# Shaping a minibinder against VirK

Our target is a VirK protein from the bacterium Dyella. The site is a patch of strands carrying aromatic side chains and an arginine, flanked by loops. Facing it is a largely helical minibinder of 82 residues.

Here is the target: MHNYTAMRIMVLLGLALPAAGVSAQDTGGLRAKTFDTYNKIEKALENGQRLSVVLHFGGCDRTRSAAGGHVMLGRSDNHGGLPIQDFMILPDHIAFSLVHTTVDADNNIVYEFNRYKVSPTGTGSTSSAKVEMSTYSWKAGEMQAQPVTSYTCDTGGGGADFTG

And here is the starting binder: DDSSSGLFLQLQKLLAKVTSKKDKASVFFMFIRMALDEGDNKQAKKIIEEQKKLFPKFDYSNLKDKKALEKLYKKIMAEVSQ

Structure prediction before any mutation:
């Protein structure tokens, strides 16, 4: 009794394959709207738009810590589609943060906290946005502060992409 | 509260995920350090008041800079690490 109905349904599902393959996945021409000026970013966030930011560190300037240390750990990958949440709009910049919990090679829990400061590069309404990112990291249960790693990126082709 | 840097909100979110007193102490240390690095004394004070709720028996009166903060943290970590 069950085998006849199941067999007929499988044949009908085969006929639906052309429509499913055409409509859902061929929107590859759709691209996210880009926000390349500070005023556009600020206005979008003020209006409740969900923005994401990606930093391409190859296009950013690295700011060295005062200790002269260079720490590139965990910064070789891009954050594709990192949503901007819990942001603050301040008189001269936007601030937001992201916290990670990771595991190092020795199985220690590592907290990584990324601070983002977004500011206009000039006084004009079409000024690009400068993004300063500082990475604070520490191992759980340790008292030793890690060196701060900082990057400066720019929406004008300088490694920062805001999309929504 | 009108937080100029958003550090206190992010602190509360991270503390909700952290279970041990030792790890909470690390989190407080780093967030106070971040507030001091940014010159946000209002956020630093707010985070210190939250820390006092969990570690009430320590002296917070001279927390002026990163070295004073580190000294306090050595005392707290000694207590919670028994």
């Amino acid at each position: 009794m069950h085998n006849y109905t199941a067999m007929r349904i499988m044949v009908l599902l085969g006929l639906a394959l052309p429509a499913a393959g055409v409509s859902a996945q061929d929107t590859g021409g759709l691209r996210a709207k880009t926000f390349d000026t500070y005023n556009k970013i600020e206005k979008a966030l003020e209006n409740g738009q969900r923005l994401s930011v990606v930093l391409h560190f190859g296009g950013c300037d690295r700011t060295r810590s005062a200790a002269g240390g260079h720490v590139m750990l965990g910064r070789s990958d891009n954050h594709g589609g990192l949503p901007i949440q819990d942001f603050m709009i301040l008189p001269d910049h936007i601030a937001f943060s992201l916290v990670h919990t990771t595991v190092d090679a020795d199985n220690n829990i590592v907290y990584e906290f990324n601070r983002y400061k977004v500011s206009p590069t000039g006084t004009g309404s079409t000024s690009s946005a400068k993004v300063e990112m500082s990475t604070y990291s520490w191992k759980a249960g340790e008292m030793q502060a890690q060196p701060v790693t900082s990057y400066t990126c720019d929406t004008g082709g300088g490694g920062a992409d805001f999309t929504g | 509260d009108d937080s100029s840097s958003g550090l206190f909100l992010q602190l509360q979110k991270l503390l909700a995920k952290v279970t041990s007193k030792k790890d909470k102490a690390s989190v407080f240390f780093m967030f106070i350090r971040m507030a001091l690095d940014e010159g946000d004394n209002k956020q630093a004070k707010k985070i210190i008041e939250e820390q006092k709720k969990l570690f009430p028996k320590f002296d917070y009166s001279n927390l002026k800079d990163k070295k004073a903060l580190e000294k306090l943290y050595k005392k707290i970590m000694a207590e919670v690490s028994q």

Every structure and every verdict on binding that follows is computed, and none is measured. We compare each variant with the parent, the best design up to that point.

Initially, the binder's first helix lies against the target's Asp86, Val99, Tyr111 and Phe113. Its second runs past Arg115, Tyr136 and Trp138 to the loop around Gly141, and its fourth meets Met143. Throughout, residues numbered above 82 belong to the target, and the rest to the binder.

## 1. Position 31

We begin in the second helix, changing phenylalanine 31 to valine. The original ring rests against the target's Phe113.

The variant ranks lower, and the calculation cannot place it reliably. Losing an aromatic contact may matter in this parent, but we have no dependable structure to check.

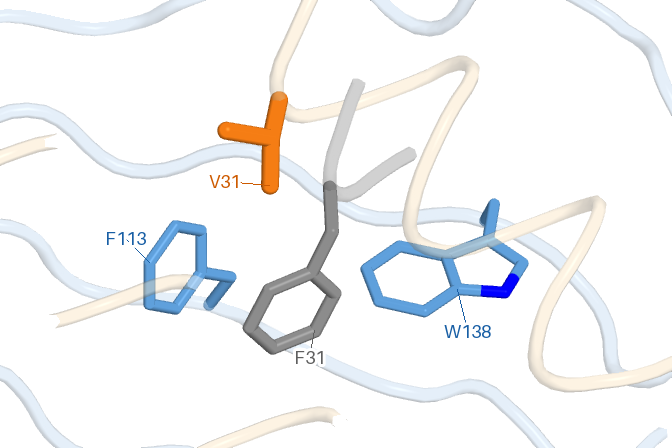
Phenylalanine 31 to valine near the target's Phe113 and Trp138, with the old side chain gray, the new one orange and target residues blue. Here and below, any dashes link polar atoms that lie close in one sampled model; some don't hold up in repeat predictions, and the text doesn't count them.

## 2. Position 30

Next door, we change methionine 30 to histidine. The methionine lies against Tyr136 and Trp138.

Predicted binding is greatly improved, and this becomes the parent. Histidine keeps the Trp138 contact and hydrogen-bonds to the backbone of Glu142, as Ser26 now does too. The likely advantage is a ring that can both lean on tryptophan and satisfy a polar loop backbone.

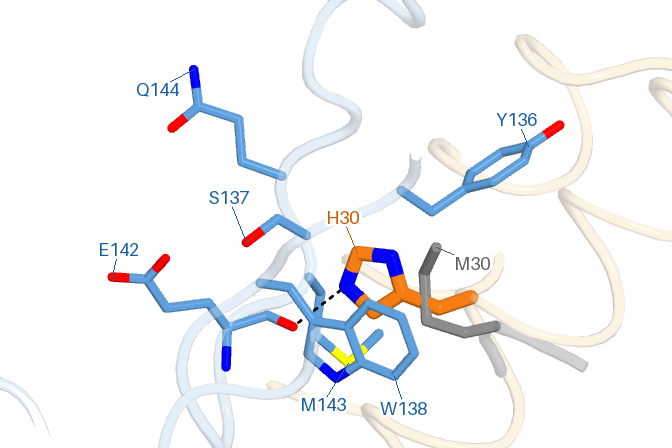
Methionine 30 to histidine, with Tyr136, Trp138 and Glu142.

## 3. Position 30

Now take histidine 30 to aspartate, replacing the ring that touches Trp138 and bonds to Glu142.

This scores far below the parent. Aspartate hydrogen-bonds to Trp138, but the binder shifts and both bonds to the Glu142 backbone disappear. Polarity alone seems insufficient: a carboxylate has no ring and no hydrogen to donate to a backbone carbonyl.

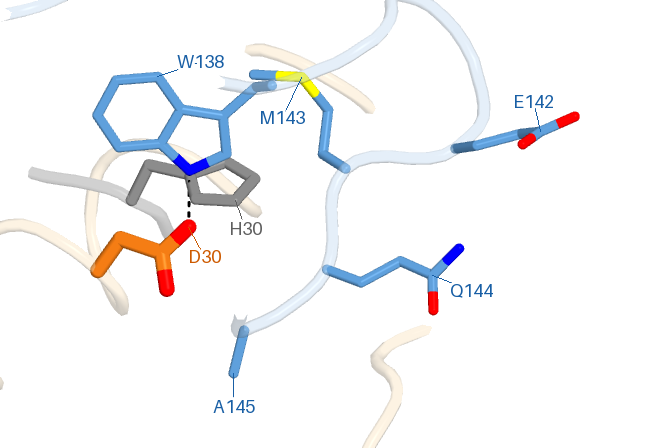
Histidine 30 to aspartate, with Trp138, Glu142 and Met143.

## 4. Positions 26 and 33

Two substitutions come together in the second helix: serine 26 to phenylalanine and arginine 33 to glutamate. The serine sits against Gly141 and bonds to the Glu142 backbone. The arginine touches Tyr136 and Ala145 and bonds to the Gln146 backbone.

The calculation strongly disfavors the pair and finds no trustworthy binding arrangement. Both side chains lose their hydrogen-bond donors, but we cannot divide the blame.

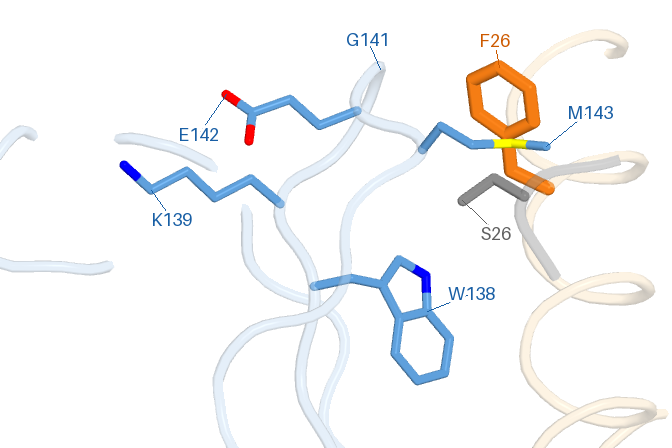
Serine 26 to phenylalanine, with Trp138, Gly141 and Glu142.

## 5. Position 26

Here we change only serine 26 to tyrosine, at that same contact with Gly141 and Glu142.

Predicted binding is reduced. Tyrosine reaches Gly141, Glu142 and Met143 but loses the backbone bond, and the binder moves, separating Asp37 from Tyr136. A small hydroxyl side chain probably fits this close approach better than a bulky one.

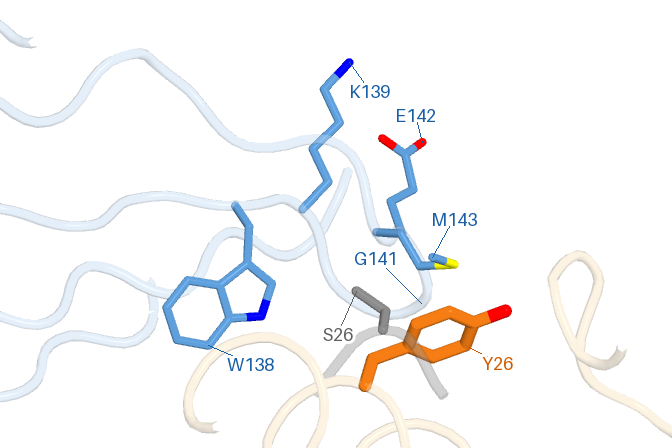
Serine 26 to tyrosine, with Gly141, Glu142 and Met143.

## 6. Position 10

Moving to the first helix, we change glutamine 10 to phenylalanine. The glutamine touches Phe113.

The two designs rank about level, so the parent stays. The ring covers Ser97 and Val99 as well as Phe113, while Glu38 loses some contact with Arg115. There is apparently room for a hydrophobic group here, but no net reward.

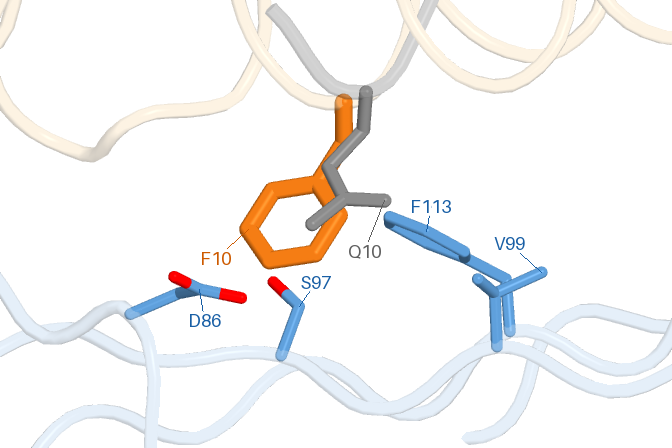
Glutamine 10 to phenylalanine, with Ser97, Val99 and Phe113.

## 7. Positions 5, 29 and 34

This variant combines serine 5 to alanine, phenylalanine 29 to leucine and methionine 34 to arginine. Ser5, in the opening loop, touches Met88 and Ala95 and hydrogen-bonds to Arg115. In the second helix, Phe29 meets Met143 and Ala145, and Met34 nestles among Phe113, Arg115, Tyr136 and Trp138.

It ranks far lower. The binder shifts, alanine loses the Arg115 bond, and leucine keeps only Met143. Arg34 bonds to Ser134 and the Phe113 backbone, but brings its positive charge close to Arg115. Repulsion is a plausible contributor, though it is not tested alone.

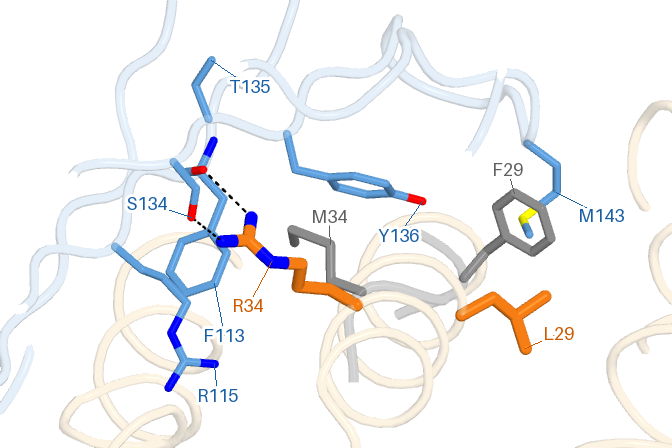
Methionine 34 to arginine and phenylalanine 29 to leucine, with Phe113, Arg115, Tyr136 and Met143, the old binder laid onto the new pose.

## 8. Positions 23 and 33

We pair aspartate 23 to glutamate with arginine 33 to tyrosine. Both bond to the target's backbone from the second helix, Asp23 at Gly141 and Arg33 at Gln146. The arginine also touches Tyr136 and Ala145.

Predicted binding is sharply reduced. Glutamate bonds to Tyr111 instead, and tyrosine retains only Ala145. Giving up both backbone bonds at once may be the cost.

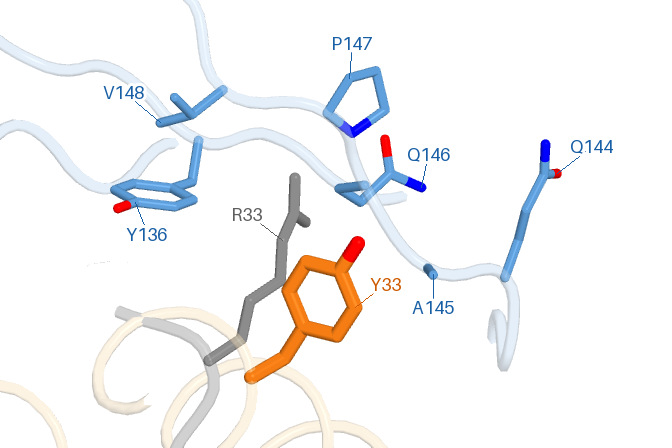
Arginine 33 to tyrosine, with Tyr136, Ala145 and Gln146.

## 9. Positions 3, 34 and 63

The substitutions here are serine 3 to glutamate, methionine 34 to isoleucine and leucine 63 to threonine. Ser3 and Leu63 lie in loops without any lasting hold on the target, while Met34 contacts Phe113, Arg115, Tyr136 and Trp138.

The variant scores above the parent, and all three carry forward. Isoleucine keeps the methionine's partners except Trp138, Thr63 reaches Met143, and Glu3 grazes Leu90. A compact hydrophobic side chain may suit the aromatic patch, but the gain belongs to the set.

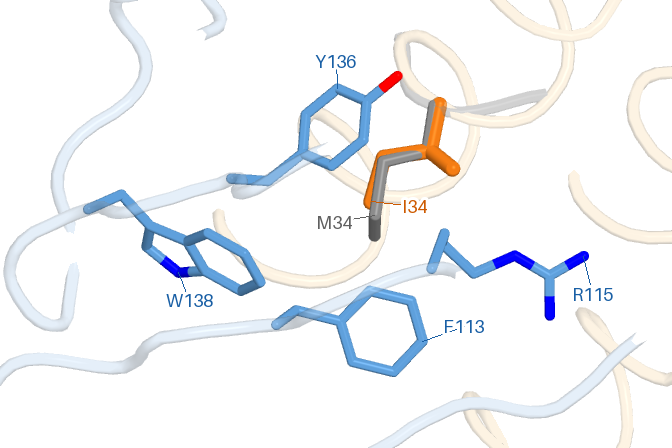
Methionine 34 to isoleucine, with Phe113, Arg115, Tyr136 and Trp138.

## 10. Positions 6 and 23

Consider glycine 6 to leucine with aspartate 23 to glutamate. Gly6, just before the first helix, brushes Met88 and Arg115. Asp23 now touches Ala140 and bonds to both Tyr111 and the Gly141 backbone.

Predicted binding is essentially unchanged, and we keep the parent. Leucine settles against Phe87, Met88, Ala95 and Phe96, and Gln10 gains backbone bonds to Ser97 and Val99. However, glutamate loses the aspartate's bonds, and Ser5, Leu7 and Ile34 lose contacts with Arg115. Gains and losses may cancel.

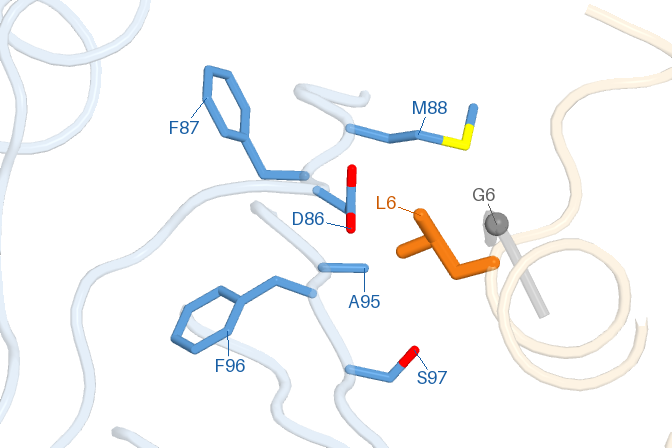
Glycine 6 to leucine, with Phe87, Met88, Ala95 and Phe96.

## 11. Positions 23, 38 and 64

Next come aspartate 23 to asparagine, glutamate 38 to serine and lysine 64 to methionine. Asp23 bonds to Tyr111 and Gly141, Glu38 forms a salt bridge from the second helix to Arg115, and the loop residue Lys64 skims Gln144.

The calculation has no clear preference, so the parent stands. Asparagine reproduces the aspartate's contacts, serine hydrogen-bonds to Arg115, and methionine makes no persistent contact. Shape and hydrogen bonding may matter more than charge at 23 and 38.

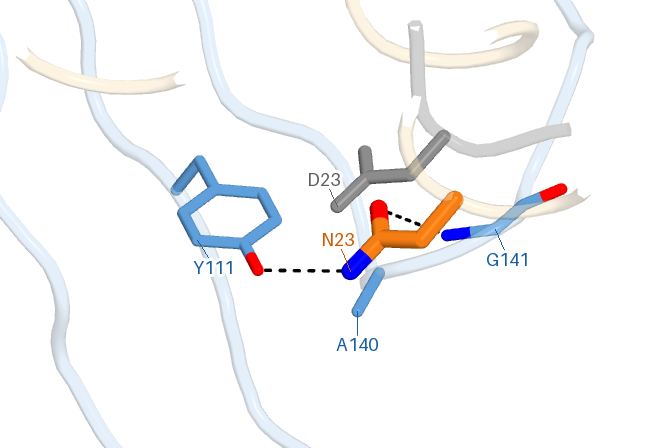
Aspartate 23 to asparagine, with Tyr111, Ala140 and Gly141.

## 12. Positions 26 and 31

We change serine 26 to methionine and phenylalanine 31 to arginine. The serine touches Gly141 and Met143 and bonds to Glu142, while the phenylalanine lies against Phe113 and Trp138.

This pair ranks lower. Methionine reaches Trp138 and Met143 without the backbone bond, and arginine finds no stable partner. Leu7 and Gln10 also leave Phe113. Either the lost bond or a charge beside the aromatic patch could be responsible.

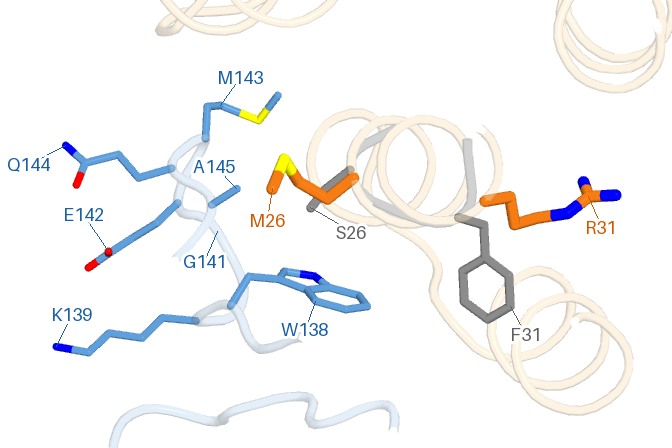
Serine 26 to methionine and phenylalanine 31 to arginine, with Trp138, Gly141, Glu142 and Met143.

## 13. Positions 29 and 31

Now we combine phenylalanine 29 to tyrosine with phenylalanine 31 to valine. The first ring touches Met143 and Gln144, and the second Phe113 and Trp138.

The calculation favors this variant, which becomes the parent. Tyrosine keeps Met143 and valine keeps Phe113. His30 adds contacts with Met143 and Ala145 and a bond to the Met143 backbone, while Arg33 lets go of Tyr136, Ala145 and Gln146. A closer fit of the histidine may explain the gain.

Recall that valine alone ranks lower in the starting design. Its effect seems to depend on its surroundings, though we cannot separate Tyr29 from the earlier substitutions.

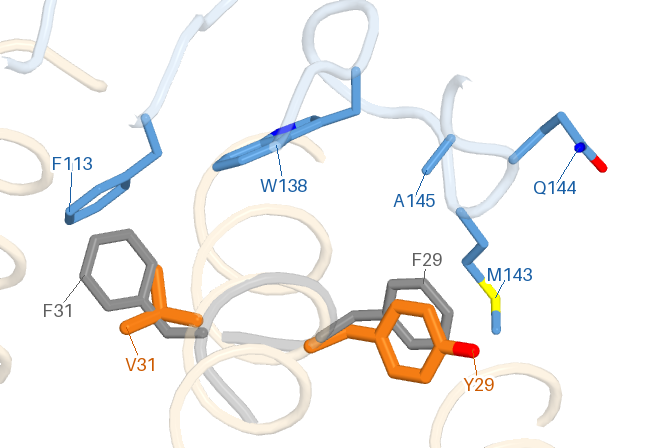
Phenylalanine 29 to tyrosine and phenylalanine 31 to valine, with Phe113, Trp138 and Met143.

## 14. Position 10

Back in the first helix, we change glutamine 10 to lysine. The glutamine now spans Ser97, Val99 and Phe113.

The variant scores below the parent. Yet lysine keeps those neighbors and adds a salt bridge to Asp86, so the contacts do not explain the drop. Perhaps this partly hydrophobic spot prefers a neutral side chain.

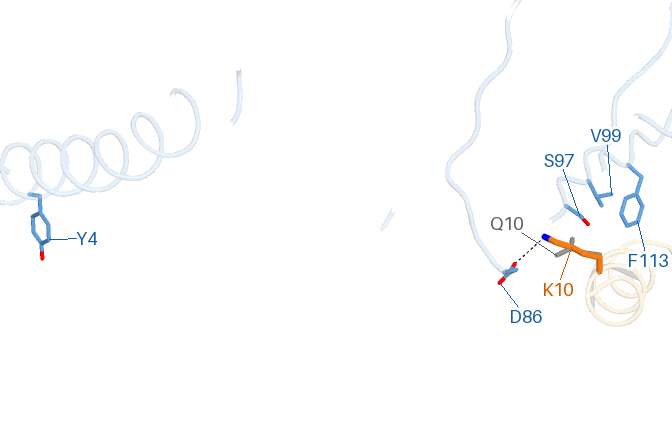
Glutamine 10 to lysine, with Asp86, Ser97, Val99 and Phe113.

## 15. Position 23

Here the substitution is aspartate 23 to threonine. In this parent, the aspartate touches Ala140 and bonds to the Gly141 backbone.

Predicted binding is reduced. Threonine rests on Tyr111 instead, and the binder's Met77 loses Met143. The branched side chain probably engages the loop less well than aspartate or the similarly shaped asparagine.

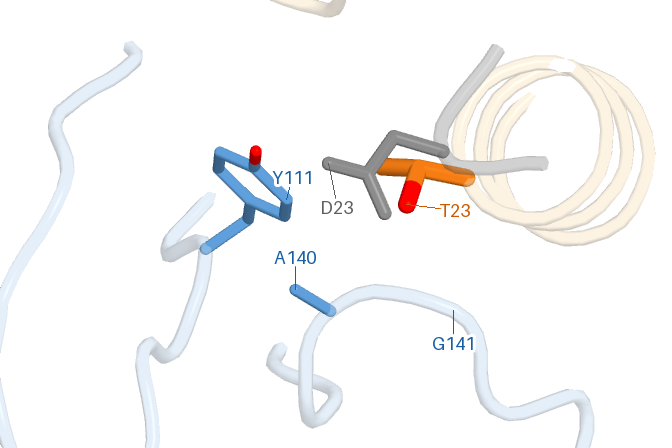
Aspartate 23 to threonine, with Tyr111, Ala140 and Gly141, the old binder laid onto the new pose.

## 16. Position 6

We change glycine 6 to leucine by itself. The glycine makes only glancing contact with Met88 and Arg115.

The calculation disfavors it. Leucine meets Asp86, Met88, Ala95 and Phe96, and Gln10 gains a bond to Asp86, so the contacts offer no explanation. Glycine's flexibility may be useful where the helix begins.

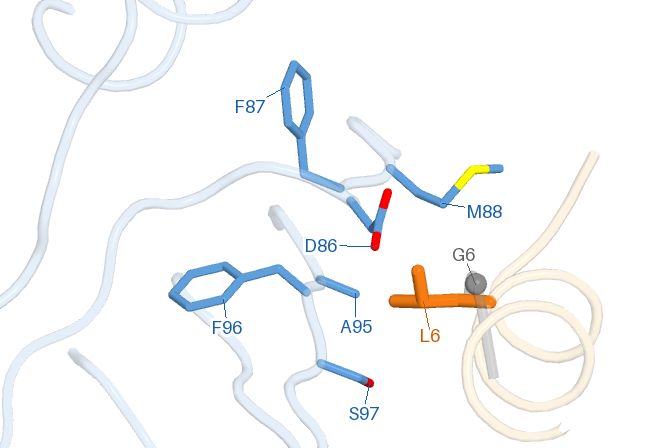
Glycine 6 to leucine, with Asp86, Met88, Ala95 and Phe96.

## What VirK wants from a binder

The best design is variant 13, which ranks far above the start and has a confidently predicted interface. It carries Glu3, Tyr29, His30, Val31, Ile34 and Thr63.

Its sequence is: DDESSGLFLQLQKLLAKVTSKKDKASVFYHVIRIALDEGDNKQAKKIIEEQKKLFPKFDYSNTKDKKALEKLYKKIMAEVSQ

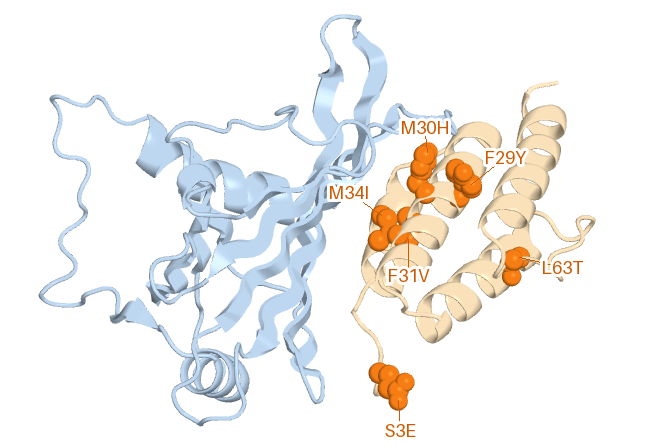
The final complex, with the target pale blue, the binder pale orange and side chains that differ from the start as orange spheres.

The predictions favor a second helix that grips the backbone of the target's Gly141 to Met143 loop. The clearest evidence is for histidine at 30, which also leans on Trp138. Alongside it, they favor a small serine at 26 and aspartate at 23, where asparagine appears tolerable.

They also favor hydrophobic cover for the aromatic patch, supplied by Val31 and Ile34 with Leu7 and Leu14, and a neutral residue at 10. Tyr29 and the fourth helix surround Met143. At the edges, Lys13 pairs with Asp86 and Glu38 with Arg115, although the latter bridge seems replaceable.

The predictions argue against bulk at 26, aspartate at 30, threonine at 23 and lysine at 10. Less certainly, they discourage arginine at 31 or 34. Extra contacts, such as those from leucine at 6, need not improve predicted binding, so judge each substitution in the design that will carry it.